Engineer: The target is probable plastid-lipid-associated protein 11, chloroplastic, from Arabidopsis thaliana.

Target sequence: CSIFANPAQRAKRKLLELISEEDRGLRTQKDPKKRDEIVNAIESMTVIGRSSITTDDSLSATWRLLWTTEKEQLFIIEKAGLFGTTAGDVLQVIDVNKRILNNVITFPPDGVFFVRSDIDIASPQRVNFRFNSAVLRGKNWELPLPPFGKGWFENVYMDGEIRVAKDIRGDYLIVDRAPYNWTESFV

Starting minibinder: MSIEEELRELFEEFTEGMFRVLREAAQGKNVLPEARRVARNFREKLLKIFEKHGVENPKDYPYFFFI

Structure prediction before any mutation:
Amino acid sequence: CSIFANPAQRAKRKLLELISEEDRGLRTQKDPKKRDEIVNAIESMTVIGRSSITTDDSLSATWRLLWTTEKEQLFIIEKAGLFGTTAGDVLQVIDVNKRILNNVITFPPDGVFFVRSDIDIASPQRVNFRFNSAVLRGKNWELPLPPFGKGWFENVYMDGEIRVAKDIRGDYLIVDRAPYNWTESFV
Amino acid sequence: MSIEEELRELFEEFTEGMFRVLREAAQGKNVLPEARRVARNFREKLLKIFEKHGVENPKDYPYFFFI
Repeated sequence: CSIFANPAQRAKRKLLELISEEDRGLRTQKDPKKRDEIVNAIESMTVIGRSSITTDDSLSATWRLLWTTEKEQLFIIEKAGLFGTTAGDVLQVIDVNKRILNNVITFPPDGVFFVRSDIDIASPQRVNFRFNSAVLRGKNWELPLPPFGKGWFENVYMDGEIRVAKDIRGDYLIVDRAPYNWTESFV
Repeated sequence: MSIEEELRELFEEFTEGMFRVLREAAQGKNVLPEARRVARNFREKLLKIFEKHGVENPKDYPYFFFI
């Protein structure tokens, strides 16, 4: 830990510490005081990031879920544990030049649920998305599902390690850059 | 019940069906009949919810979970 970290680096470290024991948000759902602390830390990151462009080529990455308030993602993660499995990495795979975003939830050893989206850059920090298809896949089978919905998210802070976003529903997402790339190919 | 609550309940029902399929697949069972049933149930109920609440263009509906 550097003793001369700048204010932005200190705010980032505090945010990451606040979310580190929250089980990707499952514990936060039960603790409104903790949620308020994390949201306040997100607002600090928003201030730090407010003049930046967070929709350039550096947005293209495989992003891993660190923390969210979205009840739907958290329900899947929680239920996986109750059914004797664990949701693996939860991913958002973005390619700005190809204008695509895939939302991915892995269920080792062979299960994958993913949703394909088209995206467009609406502003320096805002991305519009529209779901276009969804798939539940196992070892030797795959099932197309009907997708629906559109929305937007804003990356209020992004750097070489993490991204902090807020979306049309008022939910928050904190992700980091995975050290791997995810593809639709079977693993 | 609001459309949001109905969609959430359907999503939860779908999630439970998805895990049932994944569990059966791990046991070596032929899951396609059950997987098709889960997908059909989701599709049919989704359409009924949108019809009930007067949603004319479901593809443009601004509500879907985001990861």

All structures and binding effects discussed here are inferred by computation, not observed in experiments.

What happens with alanine in place of the binder's Phe65?

Analyst: Predicted affinity holds steady, so the starting design remains the template. This loop residue loses the target's Phe113 but still meets Glu72, suggesting that its ring is dispensable.

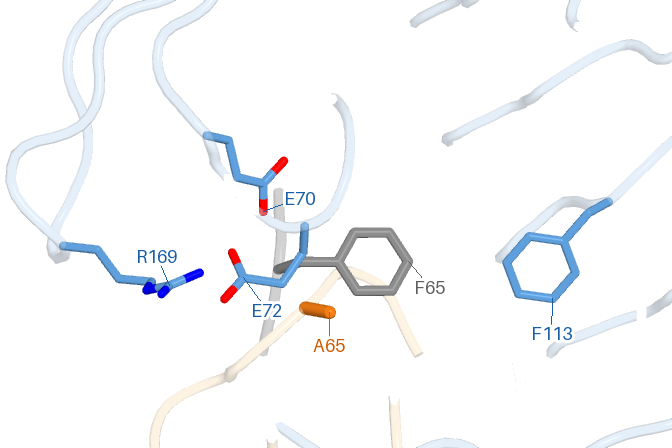
Alanine (orange) in place of Phe65 (gray), with target residues including Glu72 and Phe113 in blue. Each close-up shows one of several predicted models, with close polar atoms joined by dashes; some don't hold up in repeat predictions, and the text doesn't count them.

Engineer: And phenylalanine in place of Leu22, in the binder's first helix?

Analyst: Predicted affinity increases, and this variant becomes the template. Leucine lies against the target's Phe107, Leu136 and Trp141. Phenylalanine keeps these and reaches Gly111, Val112 and Arg137, so its flat ring may fit this largely hydrophobic patch better than branched leucine.

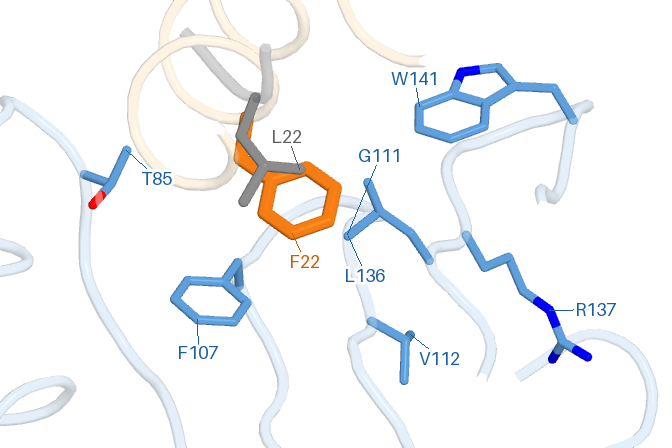
Phenylalanine in place of Leu22, beside target Phe107, Leu136 and Trp141.

Engineer: What about tyrosine in place of Glu16, isoleucine in place of Val31 and lysine in place of Tyr63?

Analyst: Together they leave predicted affinity about level, and none is kept. On the first helix, Tyr16 adds the target's Phe75 and Lys79 to its Phe83 contact, while Ile31 on the second stays on Trp141. In the loop, Lys63 retains target Phe129, Phe131 and a backbone hydrogen bond with Lys150. It forms salt bridges to Glu70 and Asp167, perhaps offset by the target's positive Arg169 nearby.

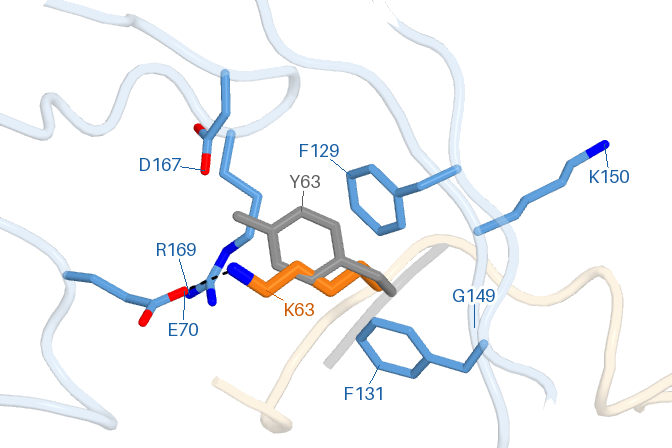
Lysine in place of Tyr63, with target Glu70, Asp167 and Arg169.

Engineer: How does asparagine in place of Phe22 fare?

Analyst: Predicted affinity hardly moves, and the template keeps phenylalanine. Of the ring's target partners, asparagine retains only Phe107. The contacts don't explain this tolerance, which cautions against crediting the earlier gain to broader packing alone.

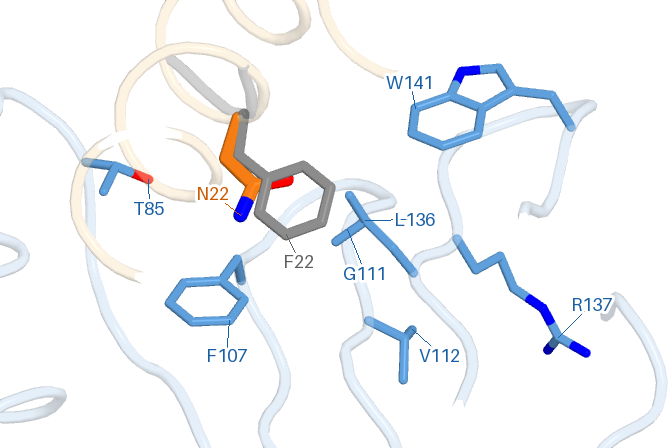
Asparagine in place of Phe22, near target Phe107, Leu136 and Trp141.

Engineer: And histidine in place of Phe66, in the binder's terminal loop?

Analyst: There is no real change in predicted affinity, so Phe66 stays. Packing against the target's Ile76, Asn103, Ile105 and Phe113 gives way to hydrogen bonds with Glu70 and Gln73. The binder's Ile67 takes over Ile105 and Phe113, which may compensate.

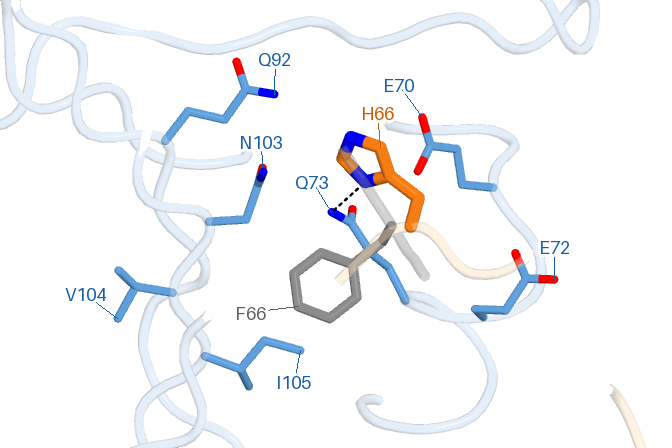
Histidine in place of Phe66, with target Glu70, Gln73 and Ile105.

Engineer: What does isoleucine in place of Tyr63 do?

Analyst: Predicted affinity decreases, and the swap is dropped. Tyrosine touches the target's Phe129, Phe131, Gly149, Ile168 and Arg169, with hydrogen bonds to Asp167 and the Lys150 backbone. Isoleucine meets only Phe148. Since lysine keeps several of those partners, reach and a polar tip may matter more than a ring.

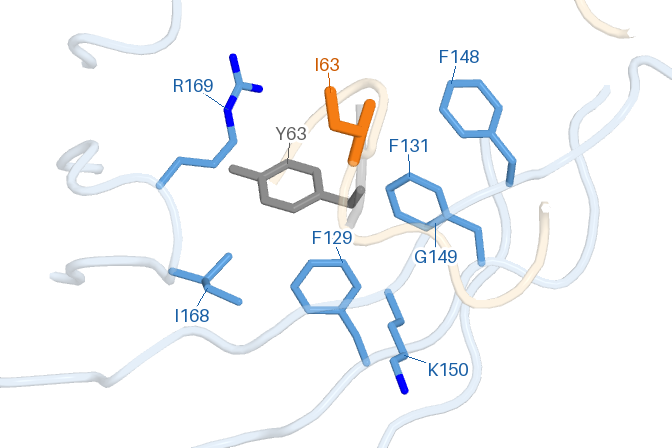
Isoleucine in place of Tyr63, among target Phe129, Phe131, Phe148 and Lys150.

Engineer: And alanine in place of Arg43, in the second helix?

Analyst: Predicted affinity is essentially unchanged, and the template stands. Both residues rest on the target's Pro146, so arginine's length and charge appear to add little.

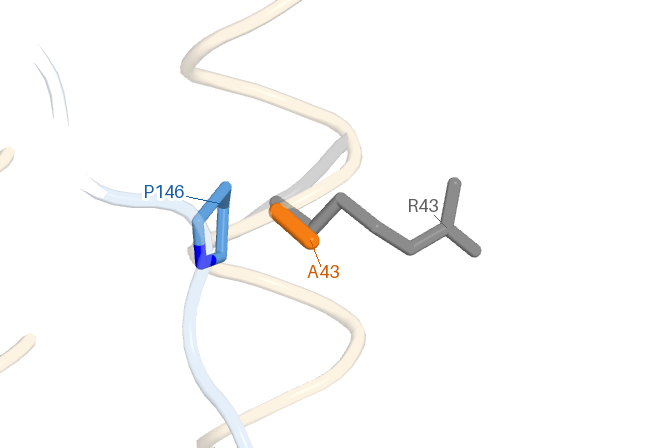
Alanine in place of Arg43, beside target Pro146.

Engineer: How about lysine in place of Phe66?

Analyst: The variant roughly matches the template in predicted affinity and is set aside. Lysine trades most of the ring's partners for the target's Phe129 and Phe131, plus salt bridges to Glu70 and Asp167. Again the binder's Ile67 covers target Ile105 and Phe113, suggesting an adaptable tail.

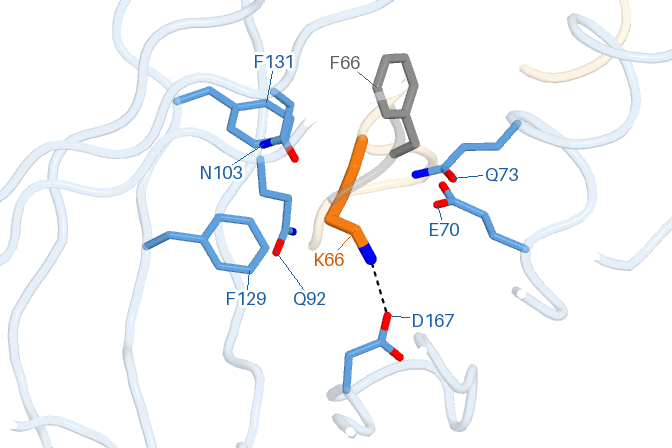
Lysine in place of Phe66, with target Glu70, Phe129, Phe131 and Asp167.

Engineer: And lysine in place of Arg8, early in the first helix?

Analyst: Predicted affinity stays about the same, so Arg8 remains. Arginine touches the target's Lys71 and pairs with Glu72, but lies near positive Arg169. Lysine makes no lasting contact, so arginine's attraction and repulsion may roughly cancel.

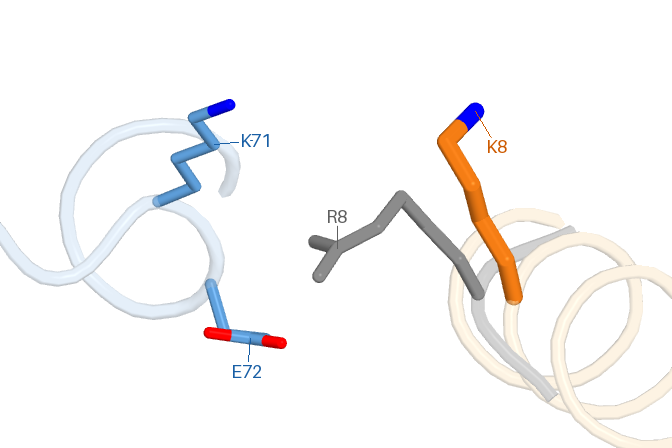
Lysine in place of Arg8, near target Lys71 and Glu72.

Engineer: What comes of glutamate in place of Arg8, tryptophan in place of Pro58 and leucine in place of Phe65?

Analyst: Predicted affinity increases slightly, and all three enter the template. Glu8 touches the target's Lys71 and Glu72, escaping the like charge of Arg169 but facing that of Glu72. In the loop, Pro58 and Phe65 only graze the target, whereas Trp58 covers Pro146 and Phe148, and Leu65 meets Phe148 while its backbone hydrogen-bonds to Arg169. This variant alone cannot apportion the credit.

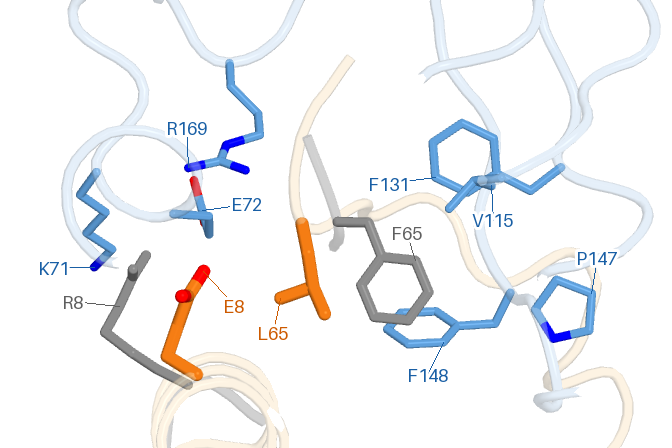
Leucine in place of Phe65 and glutamate in place of Arg8, with target Lys71, Glu72, Phe148 and Arg169.

Engineer: On this template, what about alanine in place of Arg43?

Analyst: Predicted affinity again holds level, and arginine stays. Contact with the target's Pro146 survives the shortening, as before.

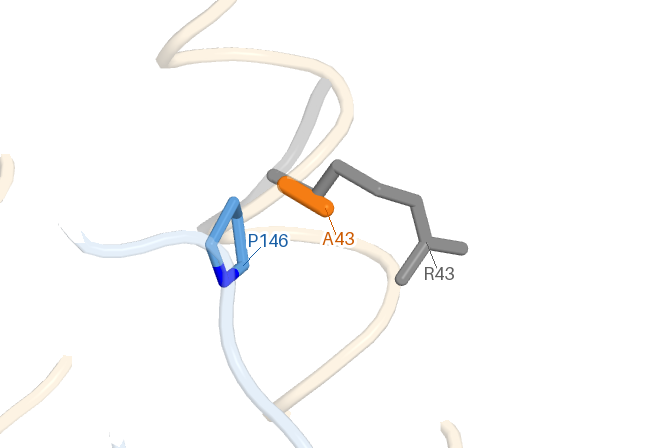
Alanine in place of Arg43, next to target Pro146.

Engineer: And arginine in place of Glu8, tryptophan in place of Arg43 and methionine in place of Phe64?

Analyst: The combination decreases predicted affinity and is discarded. Arg8 regains its salt bridge to the target's Glu72 but sits near positive Lys71 and Arg169. Trp43 spreads from Pro146 across target Pro144 to Pro147, while Met64 in the loop loses Phe131 and Gly151. Repulsion or lost loop packing could be responsible.

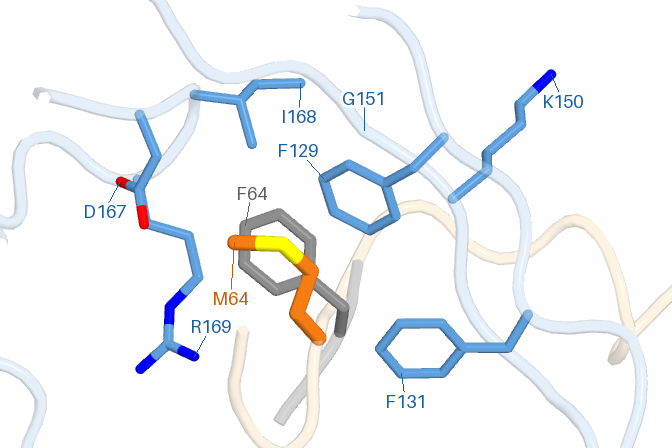
Methionine in place of Phe64, with target Phe129, Phe131, Gly151 and Arg169.

Engineer: What about glutamate in place of Asp60, serine in place of Phe64 and phenylalanine in place of Ile67?

Analyst: With these loop swaps predicted affinity decreases, so the template stands. Glu60 keeps the salt bridge to the target's Arg130 and adds one to Lys150. Ser64 loses packing against target Phe131, Gly151 and Asp167 through Arg169. Phe67 leaves the target's Leu101, Phe129, Phe131 and Phe153 for a patch around Ile105 and Phe113. Uncovering that aromatic cluster may be costly, though no swap is isolated.

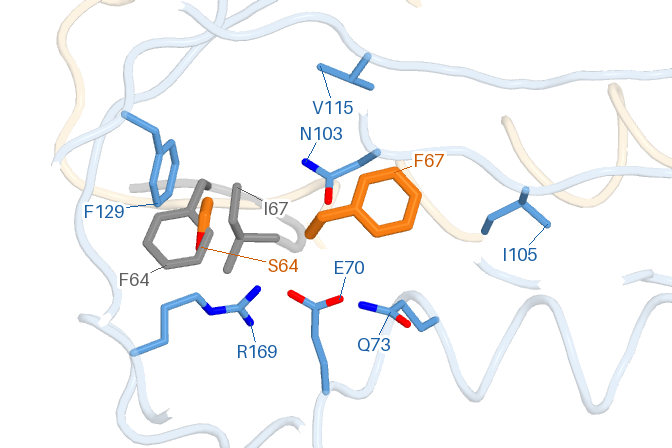
Phenylalanine in place of Ile67 and serine in place of Phe64, with target Ile105, Phe129 and Arg169.

Engineer: And arginine in place of Glu8 by itself?

Analyst: Predicted affinity decreases, so Glu8 is retained. Arginine forms a salt bridge with the target's Glu72, but gives up Lys71 and approaches Arg169. Those two positive neighbours probably make an acidic residue the better match, despite the bridge.

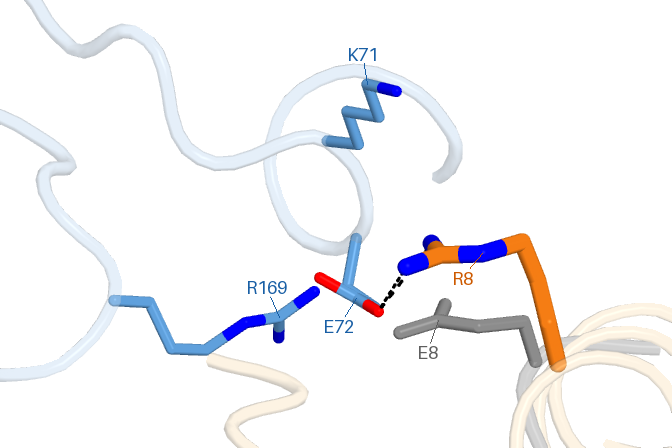
Arginine in place of Glu8, among target Lys71, Glu72 and Arg169.

Engineer: How does leucine in place of Phe19 fare, in the first helix?

Analyst: It brings a slight increase in predicted affinity and joins the template. Leucine loses the target's Ile76, keeps Lys79, Ala80, Phe83, Thr85 and Phe107, and gains a hydrogen bond from its backbone to Thr85. The smaller side chain may let the helix settle more snugly.

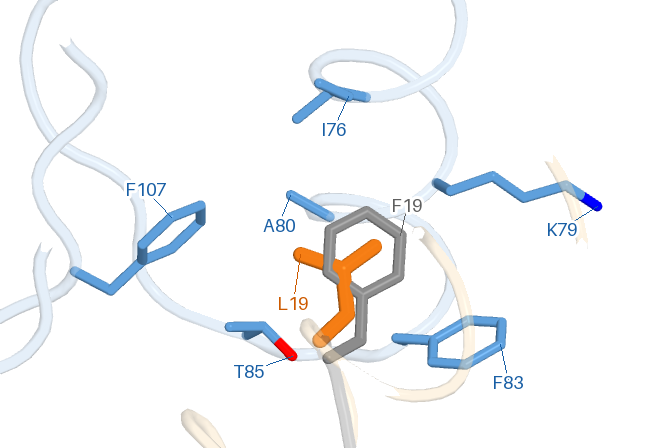
Leucine in place of Phe19, with target Ile76, Phe83, Thr85 and Phe107.

Engineer: And leucine in place of Phe66?

Analyst: Predicted affinity barely shifts, and Phe66 stays. Leucine keeps the target's Gln73 and Asn103 while losing Glu72 and Phe113, another sign that this position needs no ring.

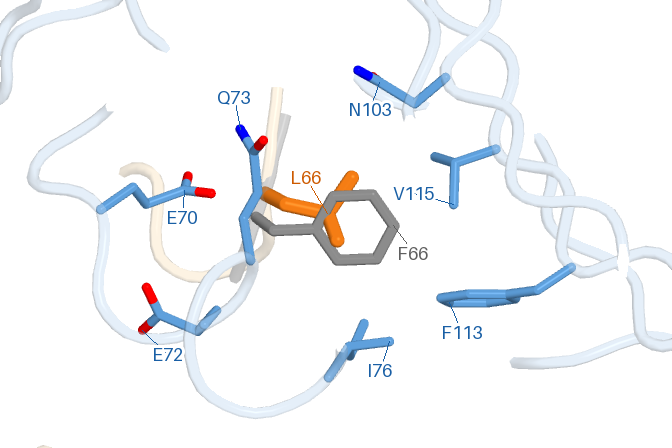
Leucine in place of Phe66, near target Glu72, Gln73, Asn103 and Phe113.

Engineer: Which design is best overall?

Analyst: The one carrying Glu8, Leu19, Phe22, Trp58 and Leu65. Its predicted affinity is far above the starting design's, and its interface is modelled with confidence.

Final sequence: MSIEEELEELFEEFTEGMLRVFREAAQGKNVLPEARRVARNFREKLLKIFEKHGVENWKDYPYFLFI

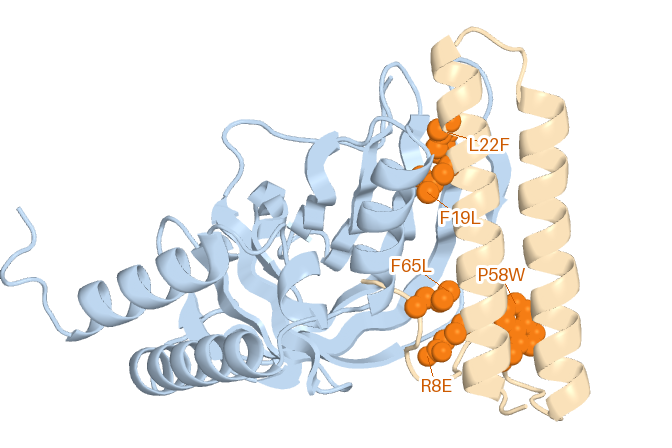
The final complex, with the target pale blue, the binder pale orange and side chains that differ from the start as orange spheres.

Engineer: So what does this target want from a binder?

Analyst: The predictions favor a hydrophobic helix face, with binder Phe11, Phe14, Met18, Leu19 and Phe22 covering the target around Ile76, Phe107, Phe113 and Trp141, though the first three go untested. Leucine slightly beats phenylalanine at 19. Phenylalanine beats leucine at 22, where asparagine does about as well as the ring. At 8, glutamate is preferred to arginine and forms a salt bridge with target Lys71 in the final model.

In the binder's loop, they favor a long, polar-tipped residue at 63. Combined swaps suggest, less firmly, hydrophobic residues at 58 and 65 against target Phe148, and keeping Phe64 and Ile67. Position 43 tolerates alanine, and 66 accepts varied chemistry. The predictions argue against isoleucine at 63, against uncovering the target's Phe129 and Phe131, and against adding a salt bridge without weighing the charges around it.